The target is a bacterial STAS domain-containing protein. The site bound here is almost entirely helical, with a hydrophobic patch bordered by polar and charged side chains. The binder is an antibody Fv, and every structure and binding outcome described below is computed, not measured.

Target sequence: MNAAQKVILKKIGEKQDIIKIQFSSAPLKNQQHRYLAAALSKCFNNSYFRIILDLTHIDEPSYPFIATIIEASAKVRSRDGDIKIVNASDIAKQIIASFNSYSYLNISNRDEN

Starting Fv: VH: EVQLQQSGAELVKAGASVKLSCPASGLDFDRGLTHWVKQRPEQGLEWIGRIIPKLGYAKFDPKFQGKATITADTSSNTAYLQLSSLTSEDTAVYYCARSYTFTLGYWGQGTTLTVSS VL: DIQMTQSSSSFSVSLGDRVTITCKATEDISNFLAWYQQKPGSAPRLLISGASKLETGVPSRFSGSGSGKDYTLSITSLQTEDVATYYCQQYFNTPLTFGGGTKLEIK

The two are predicted to dock like this:
């Protein structure tokens, strides 16, 4: 599987100004944050700061993965954007909630395309 | 103020089981993970595992698989560590800890377990 | 599993010394490294997270540095209350693992 197939970036929304980041399959746990960081860097370098992060294939996120989300969330808010997390499993939601900064993250309880 | 008030010292015979408790206060018990850490005399710290209390979902270091069971009771804000088939290798201080952010920021006072032959 | 090695199990130190404690991981842990202080009869106390971020209430004479696999804890102008055992711990991946500890003893 090549790198282009591990993370999928889709433009969505009426103005095509939202990027949905999806994982095509479950990455190795020690690689999760690297794939996310690369996808986010690509979004930011192309001036996209409204992001939907789809966790369908990230059942148990690693600590580096969560740290990457928190850091990116601060950056997008400084640019009047947001990161919305969708399709998180119950395990993923609770691991993320274990951080005292959970309220800084926008997590949806519903599926979104 | 966060407090983890661990149960008192235990003296238990080899072959038996023991259940240690870690009631917590001053925090939202359902929004964090509780970890258990072992410290043998003159030895370092060993992570046993952790539990997601709201889900009752625990994960362990493979070295403790079959030895340790971690549970939680969200109605009493208490986590438990059960150790089975005790041997002298289980004589140690056992800490519970809560992670806020990425690290073990809140620790209980420790429970000393002594396993006698 | 990621193993953490603290090469020195103890140091003999004098008050006012600069002390440096080292910690080496078997894999690149990308600064997902914490330092804890433990005094006899007490639980560990978190000092540093993220390899270099000083926790609230920790004196500024403590600092952390390093990257990749190699990390250090430094104490400038050692005080009597700094006599303790210091542990590093990686939180890059489970199982979480600690170094063997480095004990500071007064000469």
């Amino acid at each position: 599987m090549n790198a282009a197939q591990k993370v999928i970036l889709k433009k969505i929304g009426e103005k095509q100004d939202i990027i949905k980041i999806q994982f095509s399959s479950a990455p190795l746990k020690n690689q999760q944050h690297r794939y996310l960081a690369a996808a986010l860097s690509k979004c930011f370098n192309n001036s996209y700061f409204r992001i939907i992060l789809d966790l369908t294939h990230i059942d148990e996120p690693s600590y580096p993965f969560i740290a990457t989300i928190i850091e990116a969330s601060a950056k997008v808010r400084s640019r009047d954007g947001d990161i919305k997390i969708v399709n998180a499993s119950d395990i993923a939601k609770q691991i993320i909630a274990s951080f005292n900064s959970y309220s800084y993250l926008n997590i949806s309880n519903r599926d979104e395309n | 103020e966060v407090q983890l008030q661990q149960s008192g010292a235990e003296l238990v015979k080899a072959g038996a089981s023991v259940k240690l408790s870690c009631p917590a206060s001053g925090l939202d018990f359902d929004r964090g993970l509780t970890h258990w850490v072992k410290q043998r005399p003159e030895q370092g710290l060993e992570w046993i595992g952790r539990i997601i209390p709201k889900l009752g979902y625990a994960k362990f270091d493979p070295k403790f698989q079959g030895k340790a069971t971690i549970t939680a009771d969200t109605s009493s804000n208490t986590a438990y560590l059960q150790l089975s088939s005790l041997t002298s290798e289980d004589t140690a201080v056992y800490y519970c800890a809560r992670s806020y952010t990425f690290t073990l920021g809140y620790w209980g006072q420790g429970t000393t377990l002594t396993v006698s032959s | 599993d990621i193993q953490m090695t603290q090469s020195s199990s103890s140091f003999s130190v004098s008050l006012g010394d600069r002390v440096t404690i080292t910690c080496k991981a078997t894999e690149d842990i990308s600064n997902f490294l914490a330092w804890y202080q433990q005094k006899p009869g007490s639980a560990p106390r978190l000092l540093i997270s993220g390899a270099s971020k000083l926790e609230t209430g920790v004196p500024s004479r403590f600092s952390g540095s390093g990257s990749g696999k190699d990390y250090t804890l430094s104490i400038t102008s050692l005080q009597t209350e700094d006599v303790a055992t210091y542990y590093c711990q990686q939180y890059f991946n489970t199982p979480l693992t600690f170094g063997g500890g480095t004990k500071l003893e007064i000469k």

Numbering is sequential along each chain and follows no antibody scheme. In the starting model, CDR-H2 lies against target D90, I91, Q94 and I95 and forms salt bridges with target E60. CDR-H3 meets target Y63, I66, A67 and F99, while the light chain extends across target P64 to N30 and H33. Each variant is compared with the parent sequence, meaning the best design up to that point.

## Heavy L33K

Heavy L33K gives a much lower predicted affinity. The CDR-H1 leucine rests against target S98, whereas the lysine variant cannot be placed reliably on the target. A likely reason is the cost of bringing a charge into a spot suited to a nonpolar side chain.

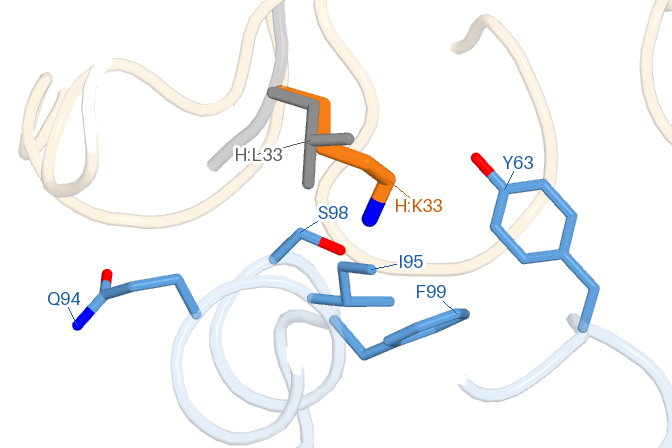
Heavy L33K laid onto the parent pose, with the old side chain in gray, the new one in orange and target Y63, Q94, I95, S98 and F99 in blue. Dashes in these pictures mark polar contacts in a single prediction; the text counts only contacts that most of the models share.

## Heavy F102V

Heavy F102V is expected to hurt badly. This CDR-H3 phenylalanine spans target Y63, I66, A67 and F99, and with valine no dependable binding mode emerges. The small, branched side chain probably cannot cover that hydrophobic patch.

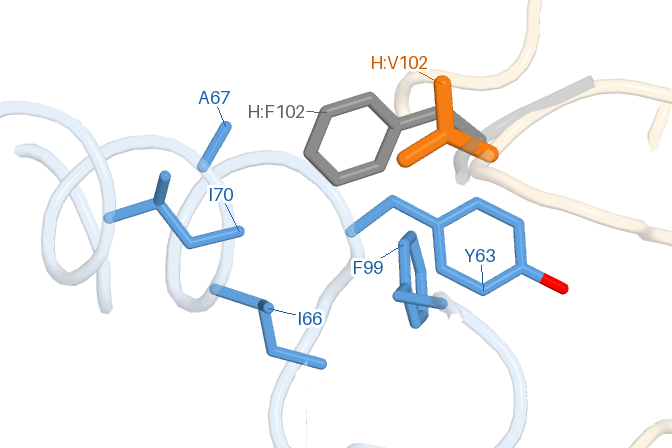
Heavy F102V with target Y63, I66, A67, I70 and F99.

## Heavy R31E and Y100I

The variant combining heavy R31E and Y100I is inferior by the score. In the parent sequence, heavy R31 in CDR-H1 lies against target Y102, and heavy Y100 in CDR-H3 grazes target S98 and N100. The variant's placement is uncertain, and the effects of reversing a charge and removing a ring cannot be separated.

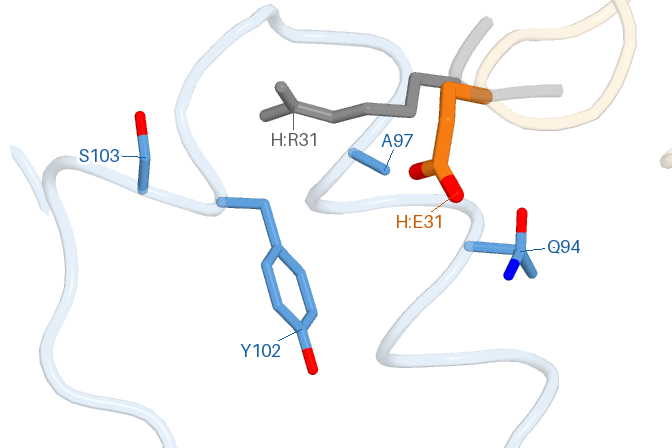
Heavy R31E with target Q94, A97, Y102 and S103.

## Heavy S99N

With heavy S99N, predicted affinity is higher. The CDR-H3 serine hardly reaches target S98, but the longer asparagine forms a hydrogen bond to its backbone, which plausibly anchors the loop. Elsewhere, light D28 gains a salt bridge with target R34, and heavy K59 no longer sits near the like charge of target K29. This variant becomes the parent sequence.

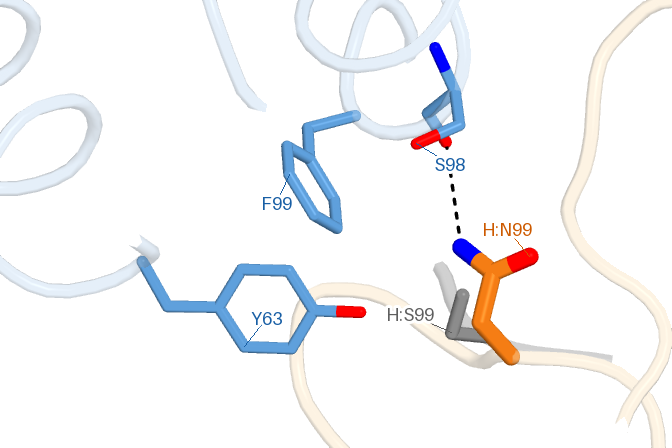
Heavy S99N with target Y63, S98 and F99.

## Light F92Y

Light F92Y leaves predicted affinity about the same. The CDR-L3 ring still lies against target N30, H33 and P64, and tyrosine adds hydrogen bonds to target H33 and the N30 backbone. These may only repay the cost of taking polar groups out of water. The mutation is not adopted from this variant.

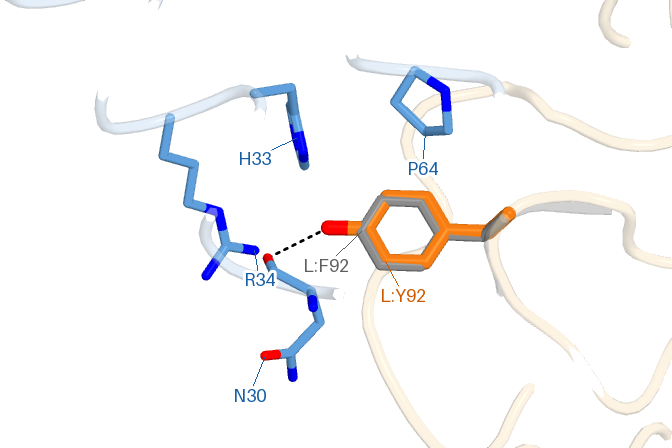
Light F92Y with target N30, H33, R34 and P64.

## Heavy R31Y and light F32R

Together, heavy R31Y and light F32R are far inferior by the score. Heavy R31 now only brushes target A97, S98 and N100, while light F32 in CDR-L1 covers target P64 and A67. The variant yields no trustworthy complex. Arginine seems a poor match for those two nonpolar residues, but either mutation could be responsible.

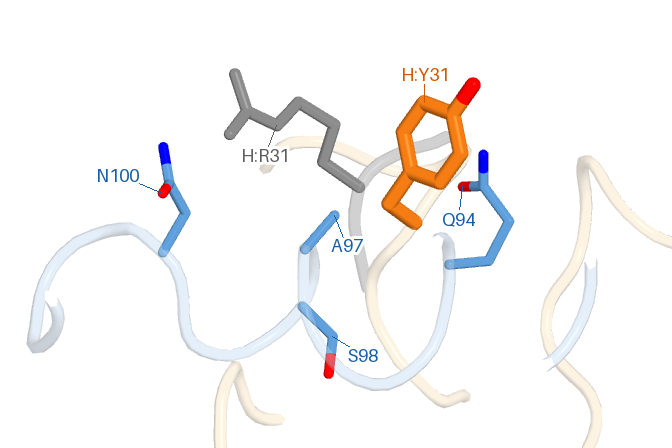
Heavy R31Y laid onto the parent pose, with target Q94, A97, S98 and N100.

## Heavy I52M and Y100W

Predicted affinity is much lower with heavy I52M and Y100W. In the parent sequence, heavy I52 in CDR-H2 sits against target Q94 and I95, and heavy Y100 has no lasting target contact. No reliable pose is found for the variant. Flexible methionine might fit the helix less snugly, or bulky tryptophan might disturb CDR-H3.

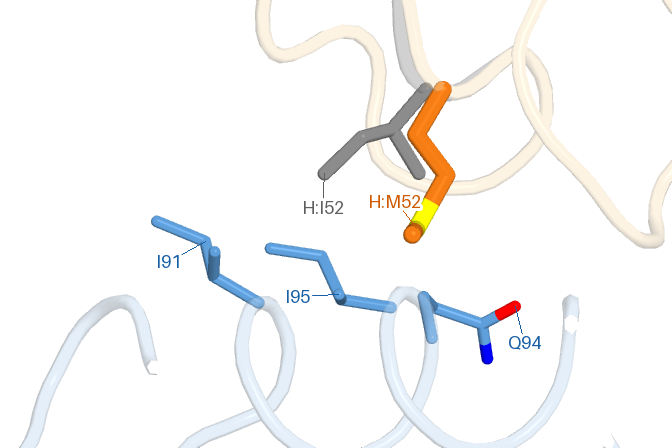
Heavy I52M laid onto the parent pose, with target I91, Q94 and I95.

## Heavy T101F and light F32G

Pairing heavy T101F with light F32G is expected to hurt. The new CDR-H3 phenylalanine packs against target F99, which threonine only grazes. However, light G32 gives up target P64 and A67 and merely skims Y63. Despite some gains elsewhere, heavy I52, K54 and F102 each lose a contact, and heavy K59 returns close to target K29. The losses appear to outweigh the gains, though neither mutation is isolated.

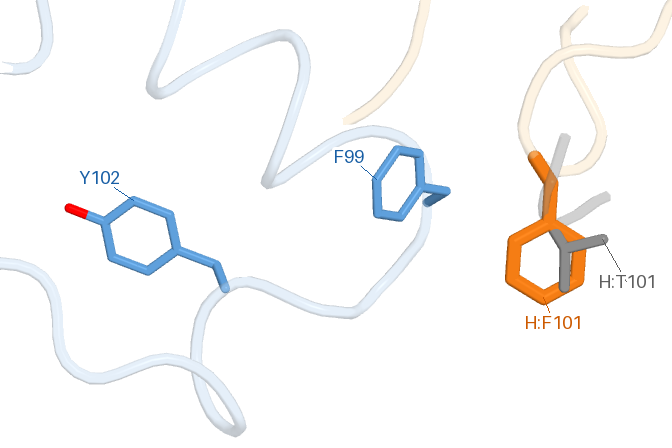
Heavy T101F with target F99 and Y102.

## Heavy L55H

Heavy L55H is inferior by the score. The CDR-H2 leucine touches target D90, I91 and Q94, whereas histidine keeps only Q94. Heavy K54 also loses its contact with target Q94, and the heavy N99 hydrogen bond disappears. The more polar ring probably suits the surface around target I91 less well.

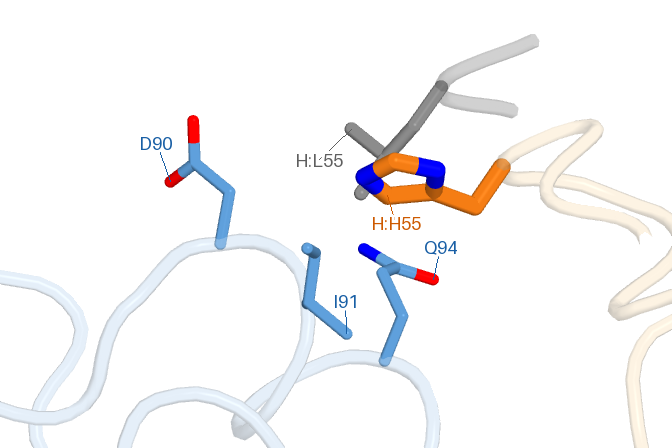
Heavy L55H with target D90, I91 and Q94.

## Heavy R31Y and light F92Y

Combining heavy R31Y with light F92Y makes predicted affinity much lower, and the complex cannot be modelled with confidence. Light F92Y alone is neutral in this parent sequence, so suspicion falls on heavy R31Y, by itself or in combination. The arginine's faint contacts with target A97, S98 and N100 do not explain so large a loss.

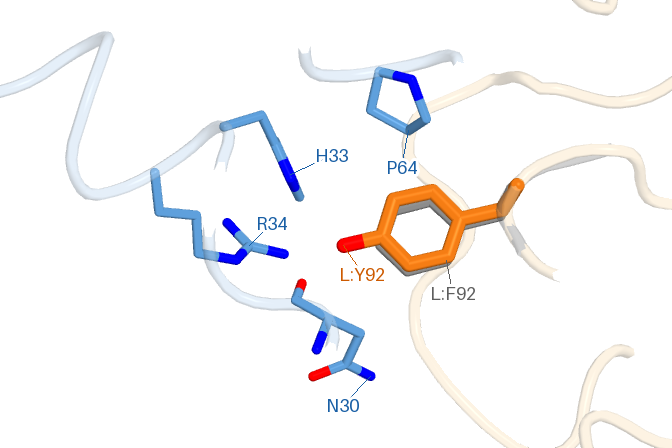
Light F92Y laid onto the parent pose, with target N30, H33, R34 and P64.

## Heavy T101G and light F92Y

Combining heavy T101G with light F92Y is expected to help. Light Y92 keeps the packing against target H33 and P64 and adds hydrogen bonds to H33 and R34, while light D28 loses its salt bridge to target R34. Heavy G101, like threonine, scarcely touches target F99. Since light F92Y alone is neutral, the glycine appears to matter, perhaps by letting CDR-H3 relax or by acting together with the tyrosine. Both mutations enter the parent sequence.

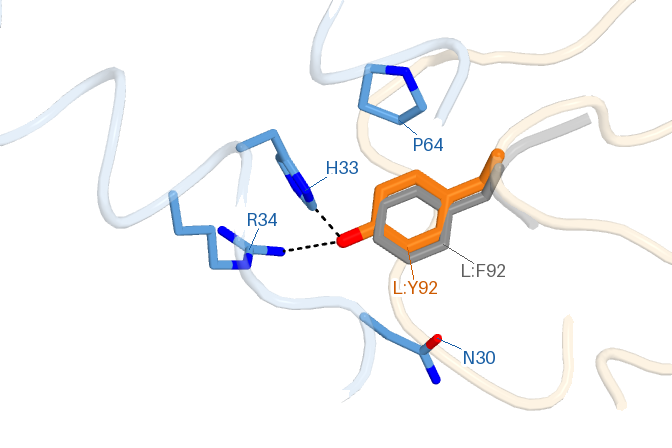
Light F92Y with target N30, H33, R34 and P64.

## Light Y91W

Light Y91W is superior by the score. Tyrosine at this CDR-L3 position contacts target Y63, and the larger indole reaches target F99 as well. Heavy L33 gains contacts with both rings and light L96 with target Y63, although heavy I52 loses one with target I91. The benefit plausibly comes from a tighter hydrophobic cluster involving both chains. The mutation is carried forward.

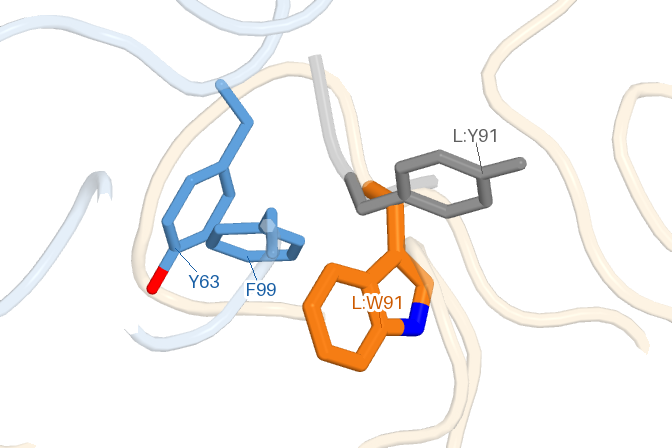
Light Y91W with target Y63 and F99.

## Heavy F102Y

Heavy F102Y lowers predicted affinity. Tyrosine retains target Y63, A67 and F99 and adds a hydrogen bond to the A67 backbone, but it loses target I66. Accommodating the hydroxyl probably shifts the ring within the hydrophobic patch, at a cost the new bond does not cover.

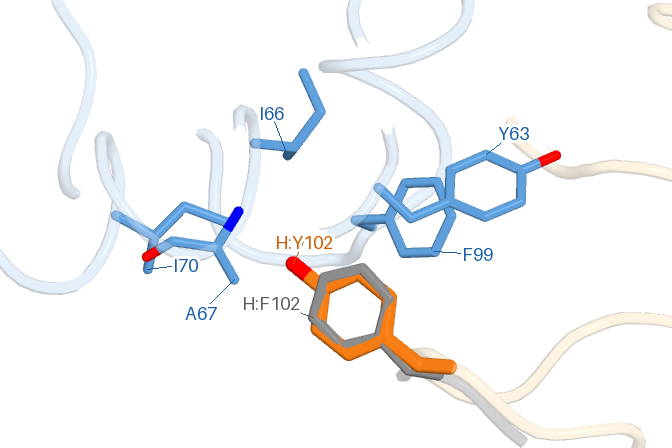
Heavy F102Y with target Y63, I66, A67, I70 and F99.

## Heavy F102I

Heavy F102I is far inferior by the score. Of the phenylalanine's partners, isoleucine keeps only target F99, and heavy L33 also comes away from target Y63, S98 and F99. Together with the valine result, this suggests that hydrophobicity is not enough without the reach and flat shape of a ring.

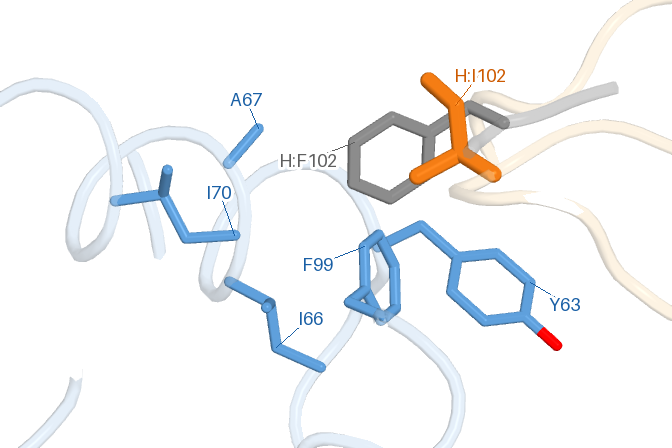
Heavy F102I with target Y63, I66, A67, I70 and F99.

## Heavy Y100N

Heavy Y100N is expected to hurt. Neither side chain holds a steady contact with the target, yet heavy L33 loses target Y63 and F99, and heavy N99 loses its bond to target S98. The tyrosine may therefore act indirectly, supporting the loop shape that positions other residues.

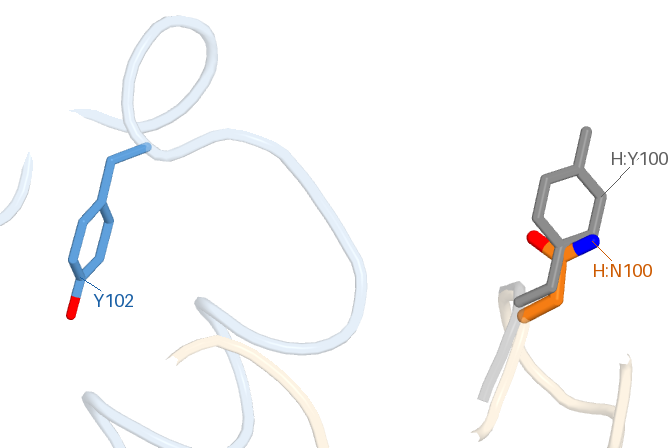
Heavy Y100N with target Y102.

## Heavy R50V

With heavy R50V, predicted affinity is lower. The CDR-H2 arginine forms a salt bridge with target E60, while the short, uncharged valine makes no consistent target contact. No other contact changes, so the missing charge pair is the likely cause.

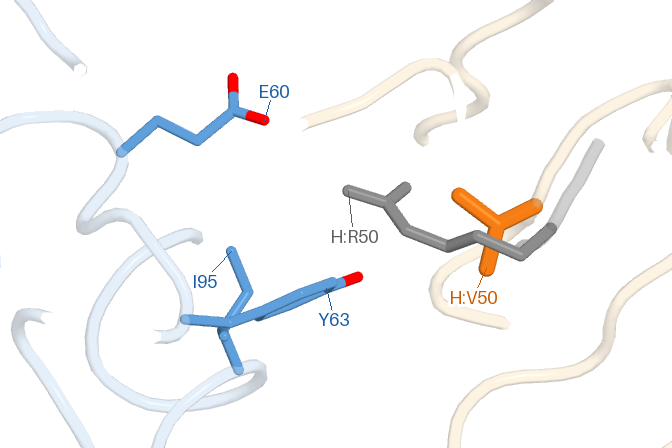
Heavy R50V with target E60, Y63 and I95.

## Heavy R50K and light W91T

Heavy R50K together with light W91T is expected to hurt severely. Lysine preserves the salt bridge with target E60, but threonine loses target F99 and only brushes Y63. Heavy L33 and light L96 also lose their contacts with these rings. This points to a breakdown of the hydrophobic cluster, although a cost from the lysine cannot be excluded.

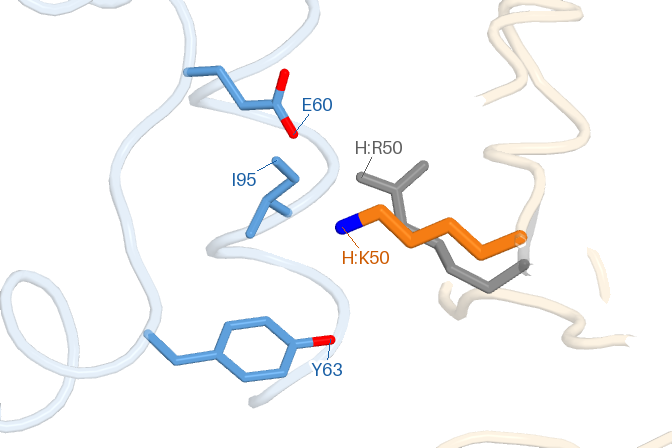
Heavy R50K with target E60, Y63 and I95.

## The best design

The best design carries heavy S99N and T101G with light Y91W and F92Y. Its predicted affinity is much higher than that of the starting Fv, and its interface is modelled with confidence.

Final Fv: VH: EVQLQQSGAELVKAGASVKLSCPASGLDFDRGLTHWVKQRPEQGLEWIGRIIPKLGYAKFDPKFQGKATITADTSSNTAYLQLSSLTSEDTAVYYCARNYGFTLGYWGQGTTLTVSS VL: DIQMTQSSSSFSVSLGDRVTITCKATEDISNFLAWYQQKPGSAPRLLISGASKLETGVPSRFSGSGSGKDYTLSITSLQTEDVATYYCQQWYNTPLTFGGGTKLEIK

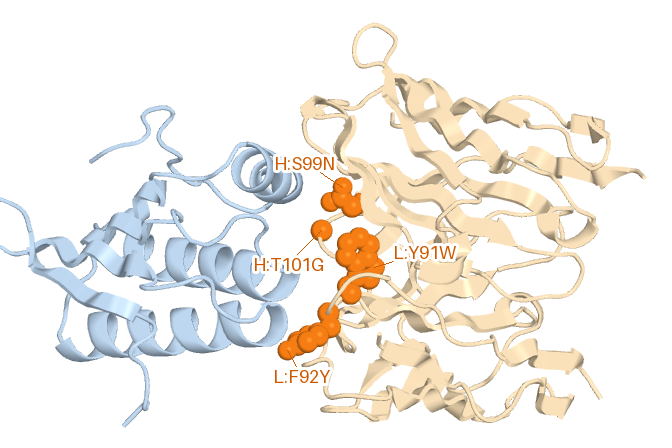
The whole final complex, with the target in pale blue, the binder in pale orange and the side chains that differ from the start as orange spheres.

## What the target wants

The predictions favor a hydrophobic core around target Y63 and F99, built from phenylalanine at heavy 102, tryptophan at light 91 and leucines at heavy 33 and light 96. Nonpolar packing continues on either side, with light F32 on target P64 and A67, and heavy I52 and L55 along the helix bearing target I91, Q94 and I95.

Around that core, the models favor arginine at heavy 50 for target E60 and asparagine at heavy 99 for the backbone of target S98. Tyrosine at light 92, facing target H33 and R34, is part of a predicted gain only alongside glycine at heavy 101.

The predictions argue against a branched aliphatic side chain or an added hydroxyl at heavy 102, lysine at heavy 33, histidine at heavy 55 and an uncharged valine at heavy 50. Variants that remove the ring at light 32 or light 91, or replace heavy R31, also fare worse, though always with a second mutation present. Heavy Y100 is best kept despite its lack of steady contact, since every variant that replaces it has lower predicted affinity.